# Mutating a minibinder against a MerR family regulator

The target is a MerR HTH family regulatory protein from Streptomyces sp. WMMB 322.

Target sequence: MTPMELVEIGEAARRVGVATSALRSYQERSIVTPAARHGGRRIYGPRELQMPAFVQFMRHLGLSPEDTRAVLQDSGDRWRQTVNENRHRAE

Starting binder: PSLFDLSPEQFARIGRRATYILANGVDASPEEKRALVAETPGLERVVEYVDKKADNVGEAAKKNPELKKSFDRALRKIDKLKEVLEAA

Co-folded model of the target and the binder:
């Protein structure tokens, strides 16, 4: 089964391990982008939540969200480009 | 393996477990370290990913000494987690 699990911001925040307000702040700072909006409500899938989850992991190590973004951007890593980017290295 | 195989829930759990291991596990017996690692699937993958990032962090760190200091502190914690992983 291929789950397409899209969830609203409350459940998304729970899965990342943050308050809903923190996930909203991450969106304002472009750490996360919703997959879509349905009826004015933001919805998120697992792909969209990987960056904020990684940011939370790095916070456990003492690195701020902004510093985490800087490290990822400096290395050229693009969390939104999952399977296709790993494929592009093989072209 | 790719870090993108980890779900958000797995990342969150690994982060909480890493914090616990850093506080309580570095001085633990080898048997306790093995148990901590076994209870934290995916820890090795995340540690390896961050360690590889250290090899490629360059231009931003050169321009921002505070970023370099913060990242070096994070890498020292990564090194402690690697010591726990080596006991497993």
């Amino acid at each position: 089964m291929t789950p397409m699990e899209l969830v609203e911001i409350g459940e998304a925040a729970r899965r990342v391990g943050v308050a809903t307000s923190a996930l909203r702040s991450y969106q304002e700072r472009s750490i996360v982008t919703p997959a879509a909006r349905h009826g004015g409500r933001r919805i998120y899938g697992p792909r969209e939540l990987q960056m904020p989850a990684f940011v939370q992991f790095m916070r456990h190590l003492g690195l701020s969200p902004e510093d985490t973004r800087a490290v990822l951007q400096d290395s050229g890593d693009r969390w939104r480009q999952t399977v296709n980017e790993n494929r592009h290295r093989a072209e | 393996p790719s870090l993108f195989d980890l779900s958000p829930e797995q990342f969150a759990r690994i982060g909480r477990r890493a914090t616990y291991i850093l506080a309580n596990g570095v001085d633990a017996s080898p048997e306790e370290k093995r148990a901590l690692v076994a209870e934290t699937p995916g820890l090795e993958r995340v540690v390896e990913y961050v360690d590889k990032k250290a090899d490629n962090v360059g231009e931003a760190a050169k321009k921002n000494p505070e970023l370099k200091k913060s990242f070096d502190r994070a890498l020292r914690k990564i090194d402690k987690l690697k010591e726990v992983l080596e006991a497993a």

All structures and binding effects here are model predictions, and experiments might show something different.

## Design 1

The binder receives L to H at position 6, R to S at position 16 and K to E at position 77. Its predicted affinity trails that of the parent, the starting sequence.

Loop position 6 keeps its backbone hydrogen bond to target Q50, and position 16 still only grazes target H60. The visible loss is in helix 4: K77 lies against target L61 and hydrogen bonds to its backbone, whereas E77 hardly reaches it. Glutamate cannot donate that bond, which may contribute to the decline.

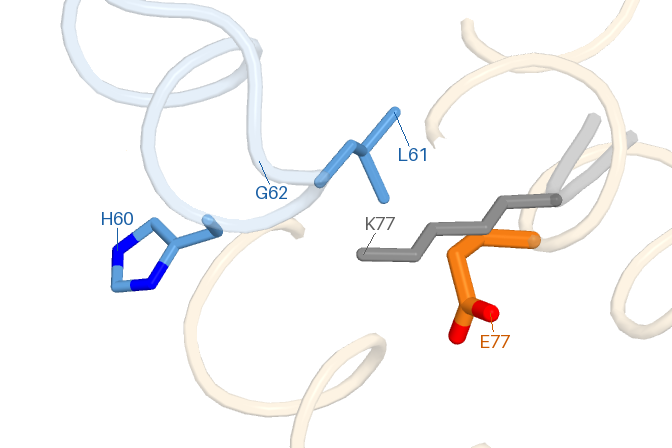
K to E at position 77 near target H60, L61 and G62, with the old side chain gray, the new one orange and target residues blue. The close-ups each come from a single predicted structure, whose polar contacts are dashed; only those that persist from model to model count as bonds in the text.

## Design 2

The mutations are L to K at position 3, E to M at position 9 and A to E at position 74. Relative to the parent, this design is predicted to bind far worse.

No reliable complex emerges, so only the old contacts can guide us. Binder L3 rests against target F54 and W79, E9 forms a salt bridge with target R15, and A74 meets target L61. Charging two nonpolar contacts and removing a salt bridge could each be costly.

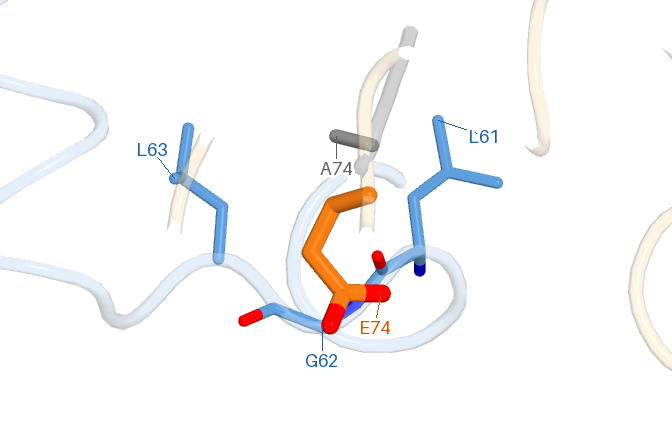
A to E at position 74, laid onto the parent's pose, beside target L61, G62 and L63.

## Design 3

Should F to Y at position 4, F to Q at position 11 and F to D at position 71 be adopted, the target is expected to be held far more weakly.

Again the binder has no dependable placement. In the parent, F4 meets target Q50, F11 covers target A53 and F54, and F71 sits against target L63 and V71. The latter two sites are hydrophobic, so polar replacements probably suit them poorly.

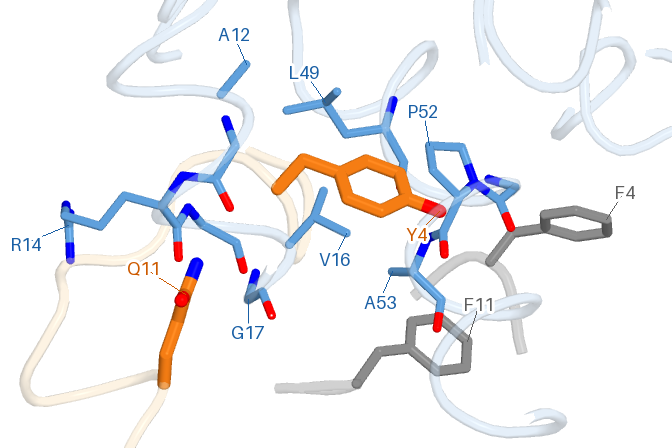
F to Y at position 4 and F to Q at position 11, laid onto the parent's pose, with target residues including R15, V16, L49 and A53.

## Design 4

The modelled affinity conferred by P to A at position 8, Y to A at position 49 and K to H at position 53 roughly equals the parent's.

In helix 1, A8 keeps target R15 and L49 but lets go of P46. In helix 3, A49 gives up most of the tyrosine's contact with target F54 and W79, while position 53 moves from target S75 to W79 and T82. Binder E9 gains a salt bridge to target R14. Gains may offset losses, and the parent stays.

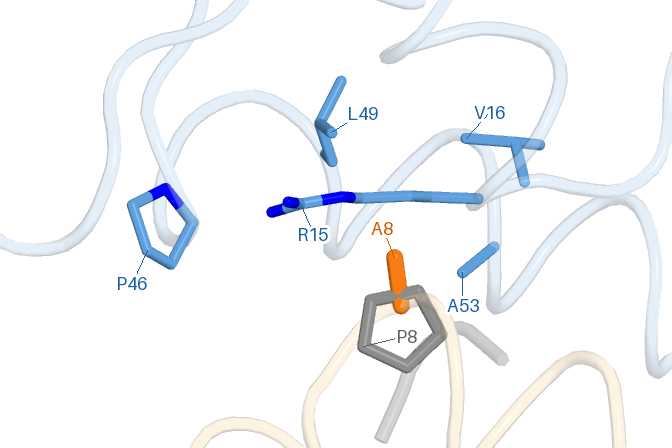
P to A at position 8 among target R15, V16, P46, L49 and A53.

## Design 5

Next come S to M at position 2, T to S at position 19 and A to L at position 60. Relative to the parent, the design probably binds better, according to the prediction, and all three mutations are carried forward.

M2 brushes target R47 and Q50, where serine had no lasting contact. S19 preserves the hydroxyl and its hydrogen bond to target H60. Position 60 trades target D74 for A70, a plausible nonpolar partner for leucine. The binder also shifts, and its F4 leaves target Q50, so no single mutation can take the credit.

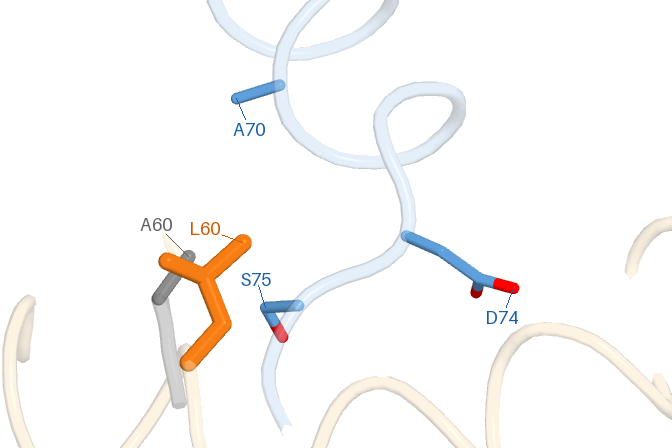
A to L at position 60 near target A70, D74 and S75.

## Design 6

Should K to Q at position 53 and V to S at position 57 be adopted, the target is predicted to be held about as tightly.

In the new parent, K53 lies along target V71 and L72, and Q53 retains only L72. Serine gives up the faint contact of V57 with target V71. As the binder shifts, its L60 leaves target A70 and its F71 leaves target L63. These contacts appear dispensable here, but the parent stays.

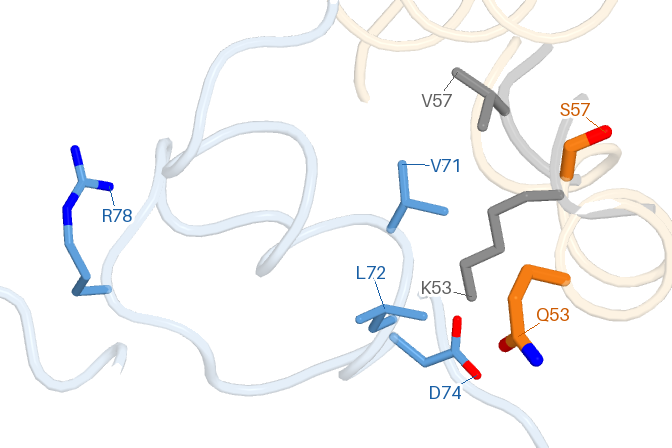
K to Q at position 53 and V to S at position 57 near target V71, L72, D74 and R78.

## Design 7

The predicted affinity conferred by P to D at position 8, L to H at position 60 and S to Y at position 70 falls far below the parent's.

The complex cannot be modelled with confidence. Aspartate would bring charge to the site P8 occupies against target R15, P46 and L49. Histidine replaces the leucine beside target A70, and tyrosine adds bulk where S70 skims target L63 and D67. Any of these could be responsible.

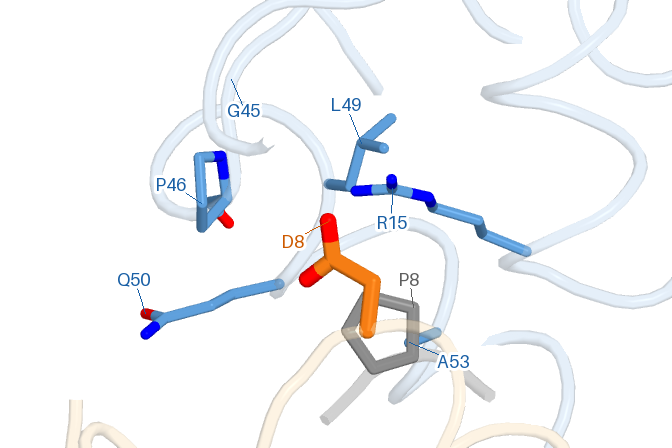
P to D at position 8 near target R15, P46, L49 and Q50.

## Design 8

Relative to the parent, P to A at position 8 with K to Q at position 53 is expected to bind about the same.

A8 meets target R15 and V16, leaving P46 and L49. The binder shifts, Q53 has no stable partner, and binder L60 leaves target A70. Neither the proline ring nor the lysine seems essential. The parent is kept.

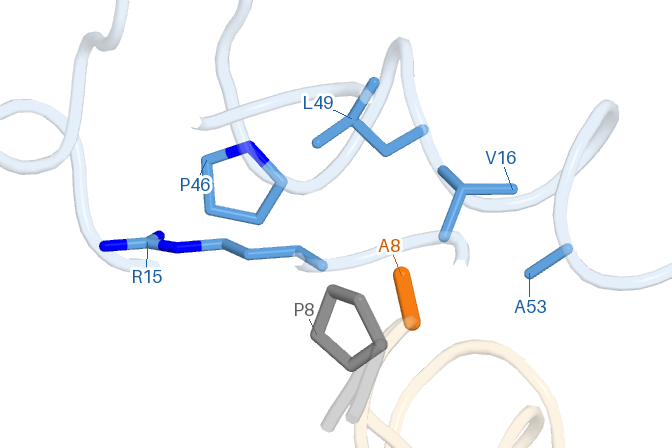
P to A at position 8 beside target R15, V16, P46 and L49.

## Design 9

Should N to D at position 56 and K to V at position 77 be adopted, the modelled hold on the target weakens.

N56 lightly contacts target D74, S75 and R78, while D56 grazes only S75. V77 still meets target L61. Helix 3 loses contact as the binder shifts: V50 leaves target F54, K53 leaves target L72 and L60 leaves target A70. Repulsion between the new aspartate and target D74 is one possible cause.

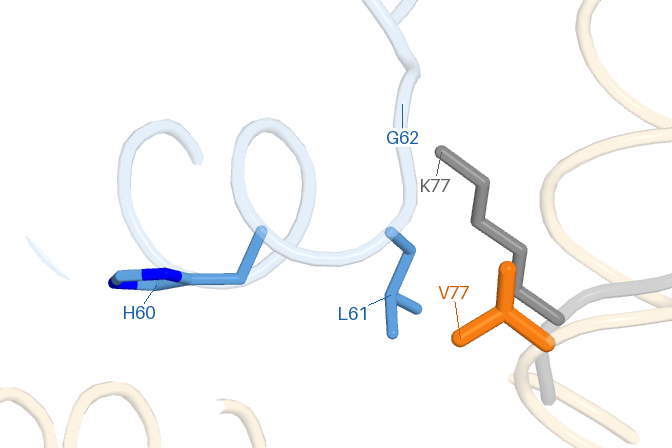
K to V at position 77 near target H60, L61 and G62.

## Design 10

The computed affinity conferred by E to P at position 9, K to E at position 53 and R to Y at position 73 trails the parent's.

P9 still touches target R15 but cannot form the parent's salt bridge to target R14. In the shifted complex, E53 leaves target V71 and L72, and Y73 gains only a glancing contact with target L61. Since Q53 also lost its contacts without penalty, the missing salt bridge or the added negative charge at 53 is a likelier explanation.

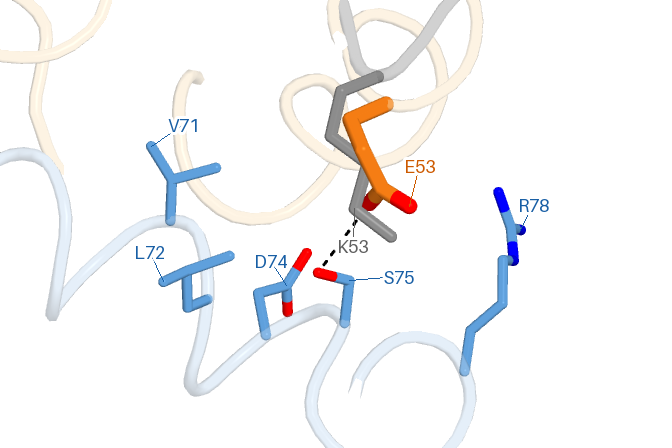
K to E at position 53 near target V71, L72, D74, S75 and R78.

## Design 11

Relative to the parent, L to Q at position 3 with K to L at position 77 is predicted to bind about the same.

Position 3 loses its backbone hydrogen bond to target Q50 and just reaches target R47. As the binder shifts, its L6 bonds to Q50 instead, and its M2 settles against target M51 and F54, so the loop seems able to compensate. Leucine at 77 maintains the contact with target L61, suggesting that a nonpolar chain suffices there. The parent remains.

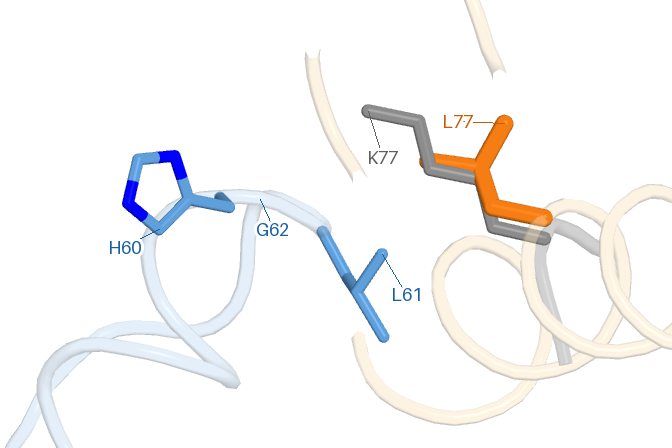
K to L at position 77 near target H60, L61 and G62.

## Design 12

Should L to M at position 6 and L to V at position 22 be adopted, the target is expected to be held about equally tightly.

M6 makes a backbone hydrogen bond to target Q50, which L6 only skims in this parent, while the shorter V22 loses a slight contact with target L61. Binder K53 gains a hydrogen bond to target S75, and binder N56 settles against that serine too. The contacts do not explain why these gains bring no benefit, and the parent stays.

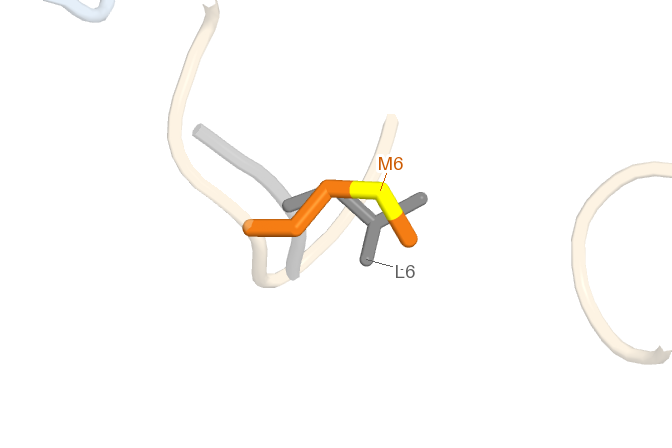
L to M at position 6, with no target residue close enough to be drawn.

## Design 13

The predicted affinity conferred by P to T at position 8 and F to L at position 71 about matches the parent's.

T8 contacts target R15, V16 and L49, again suggesting that a small, uncharged residue fits. In helix 4, F71 spans target M58, L63 and V71, whereas L71 merely grazes L63. The ring appears unnecessary in this combination, though neither mutation is kept.

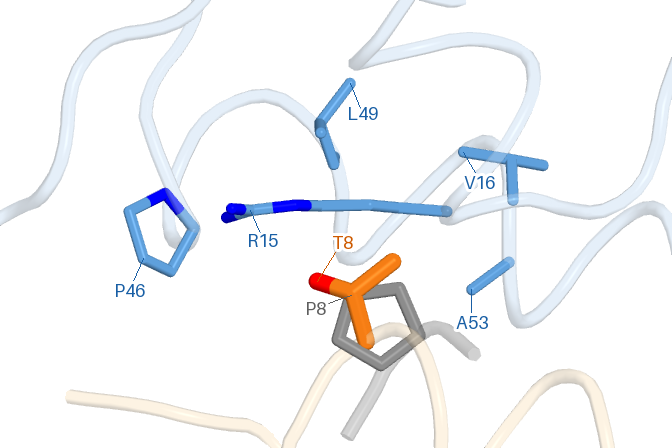
P to T at position 8 among target R15, V16, P46 and L49.

## Design 14

Relative to the parent, L to Y at position 67 with F to V at position 71 is computed to bind worse.

Tyrosine contacts target D67 as leucine did. Valine at 71 only brushes target L63, and binder K53 loses target L72. Leucine at 71 made equally little contact without penalty, so the contacts do not settle the cause. Valine's weaker preference for helices, or the bulk of Y67, might matter.

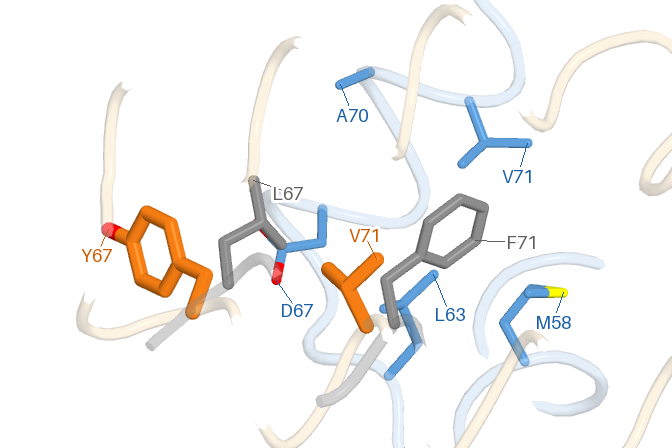
L to Y at position 67 and F to V at position 71 near target M58, L63, D67, A70 and V71.

## Design 15

Should F to I at position 11 and F to L at position 71 be adopted, the target is predicted to be held far more tightly. This design becomes the parent.

Position 11 moves from target A53 and F54 to Q50 and A53, and L71 again just grazes target L63. Binder L6 gains a backbone hydrogen bond to target Q50 and binder I78 reaches target F57, while binder L60 leaves target A70.

L71 brought no gain alongside T8 in design 13, which points toward I11 or the pairing, although I11 is never tested alone. A smaller side chain that remains hydrophobic, unlike the glutamine of design 3, may let the binder seat better.

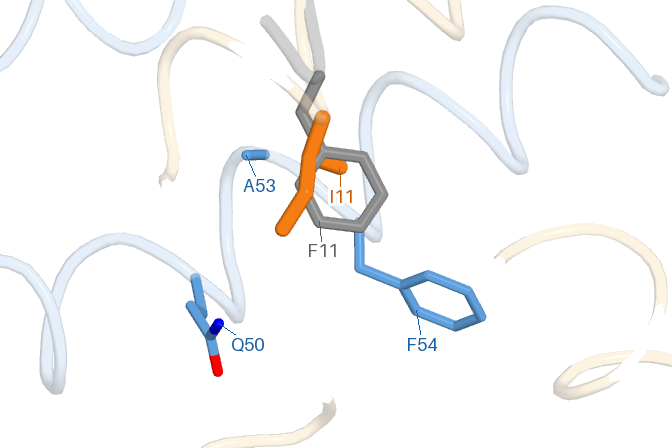
F to I at position 11 beside target Q50, A53 and F54.

## Design 16

The modelled affinity conferred by R to E at position 16 and V to N at position 50 lies far below the parent's.

Position 16 still only grazes target H60. N50 contacts target F54 and M58 as valine did, but burying an amide against these nonpolar side chains probably costs hydrogen bonds to water. Binder I78 loses target F57, while binder L71 and A74 close in on target L63. Both designs that replace R16 fare poorly, so it may matter despite its slight contact.

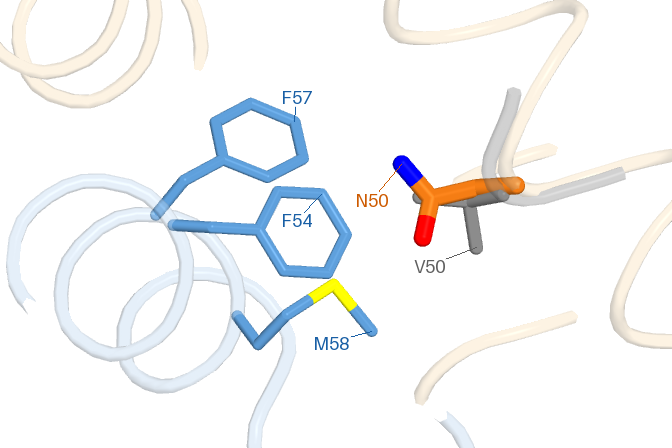
V to N at position 50 against target F54, F57 and M58.

## What the predictions favor

Design 15 is the best overall, with a confidently modelled interface and predicted binding far better than the start. It combines M2, S19 and L60 from design 5 with I11 and L71.

Final binder: PMLFDLSPEQIARIGRRASYILANGVDASPEEKRALVAETPGLERVVEYVDKKADNVGELAKKNPELKKSLDRALRKIDKLKEVLEAA

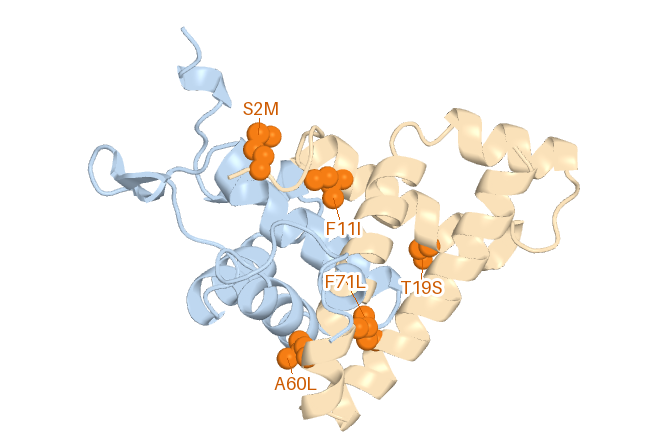
The final complex, with the target pale blue, the binder pale orange and side chains that differ from the start as orange spheres.

The predictions favor nonpolar cover for the target's hydrophobic face. Binder I11 meets target A53, Y49 and V50 meet target F54, and I14, V46 and I78 meet target F57, while A74, K77 and I78 surround target L61. Larger is not always better: the best design has isoleucine at 11 and leucine at 71 in place of phenylalanines.

Around this core, the favored design has backbone hydrogen bonds from its opening loop to target Q50 and a salt bridge from E9 to target R15. Position 8 accepts small, uncharged residues, 53 accepts lysine, glutamine or histidine, and 77 accepts lysine or leucine.

The predictions argue against polar residues at 11, 50 and 71, new acidic residues at 8, 16, 53, 56, 74 and 77, and the loss of E9. Each of these warnings comes from mutations made in combination, so the pattern is firmer than any one position.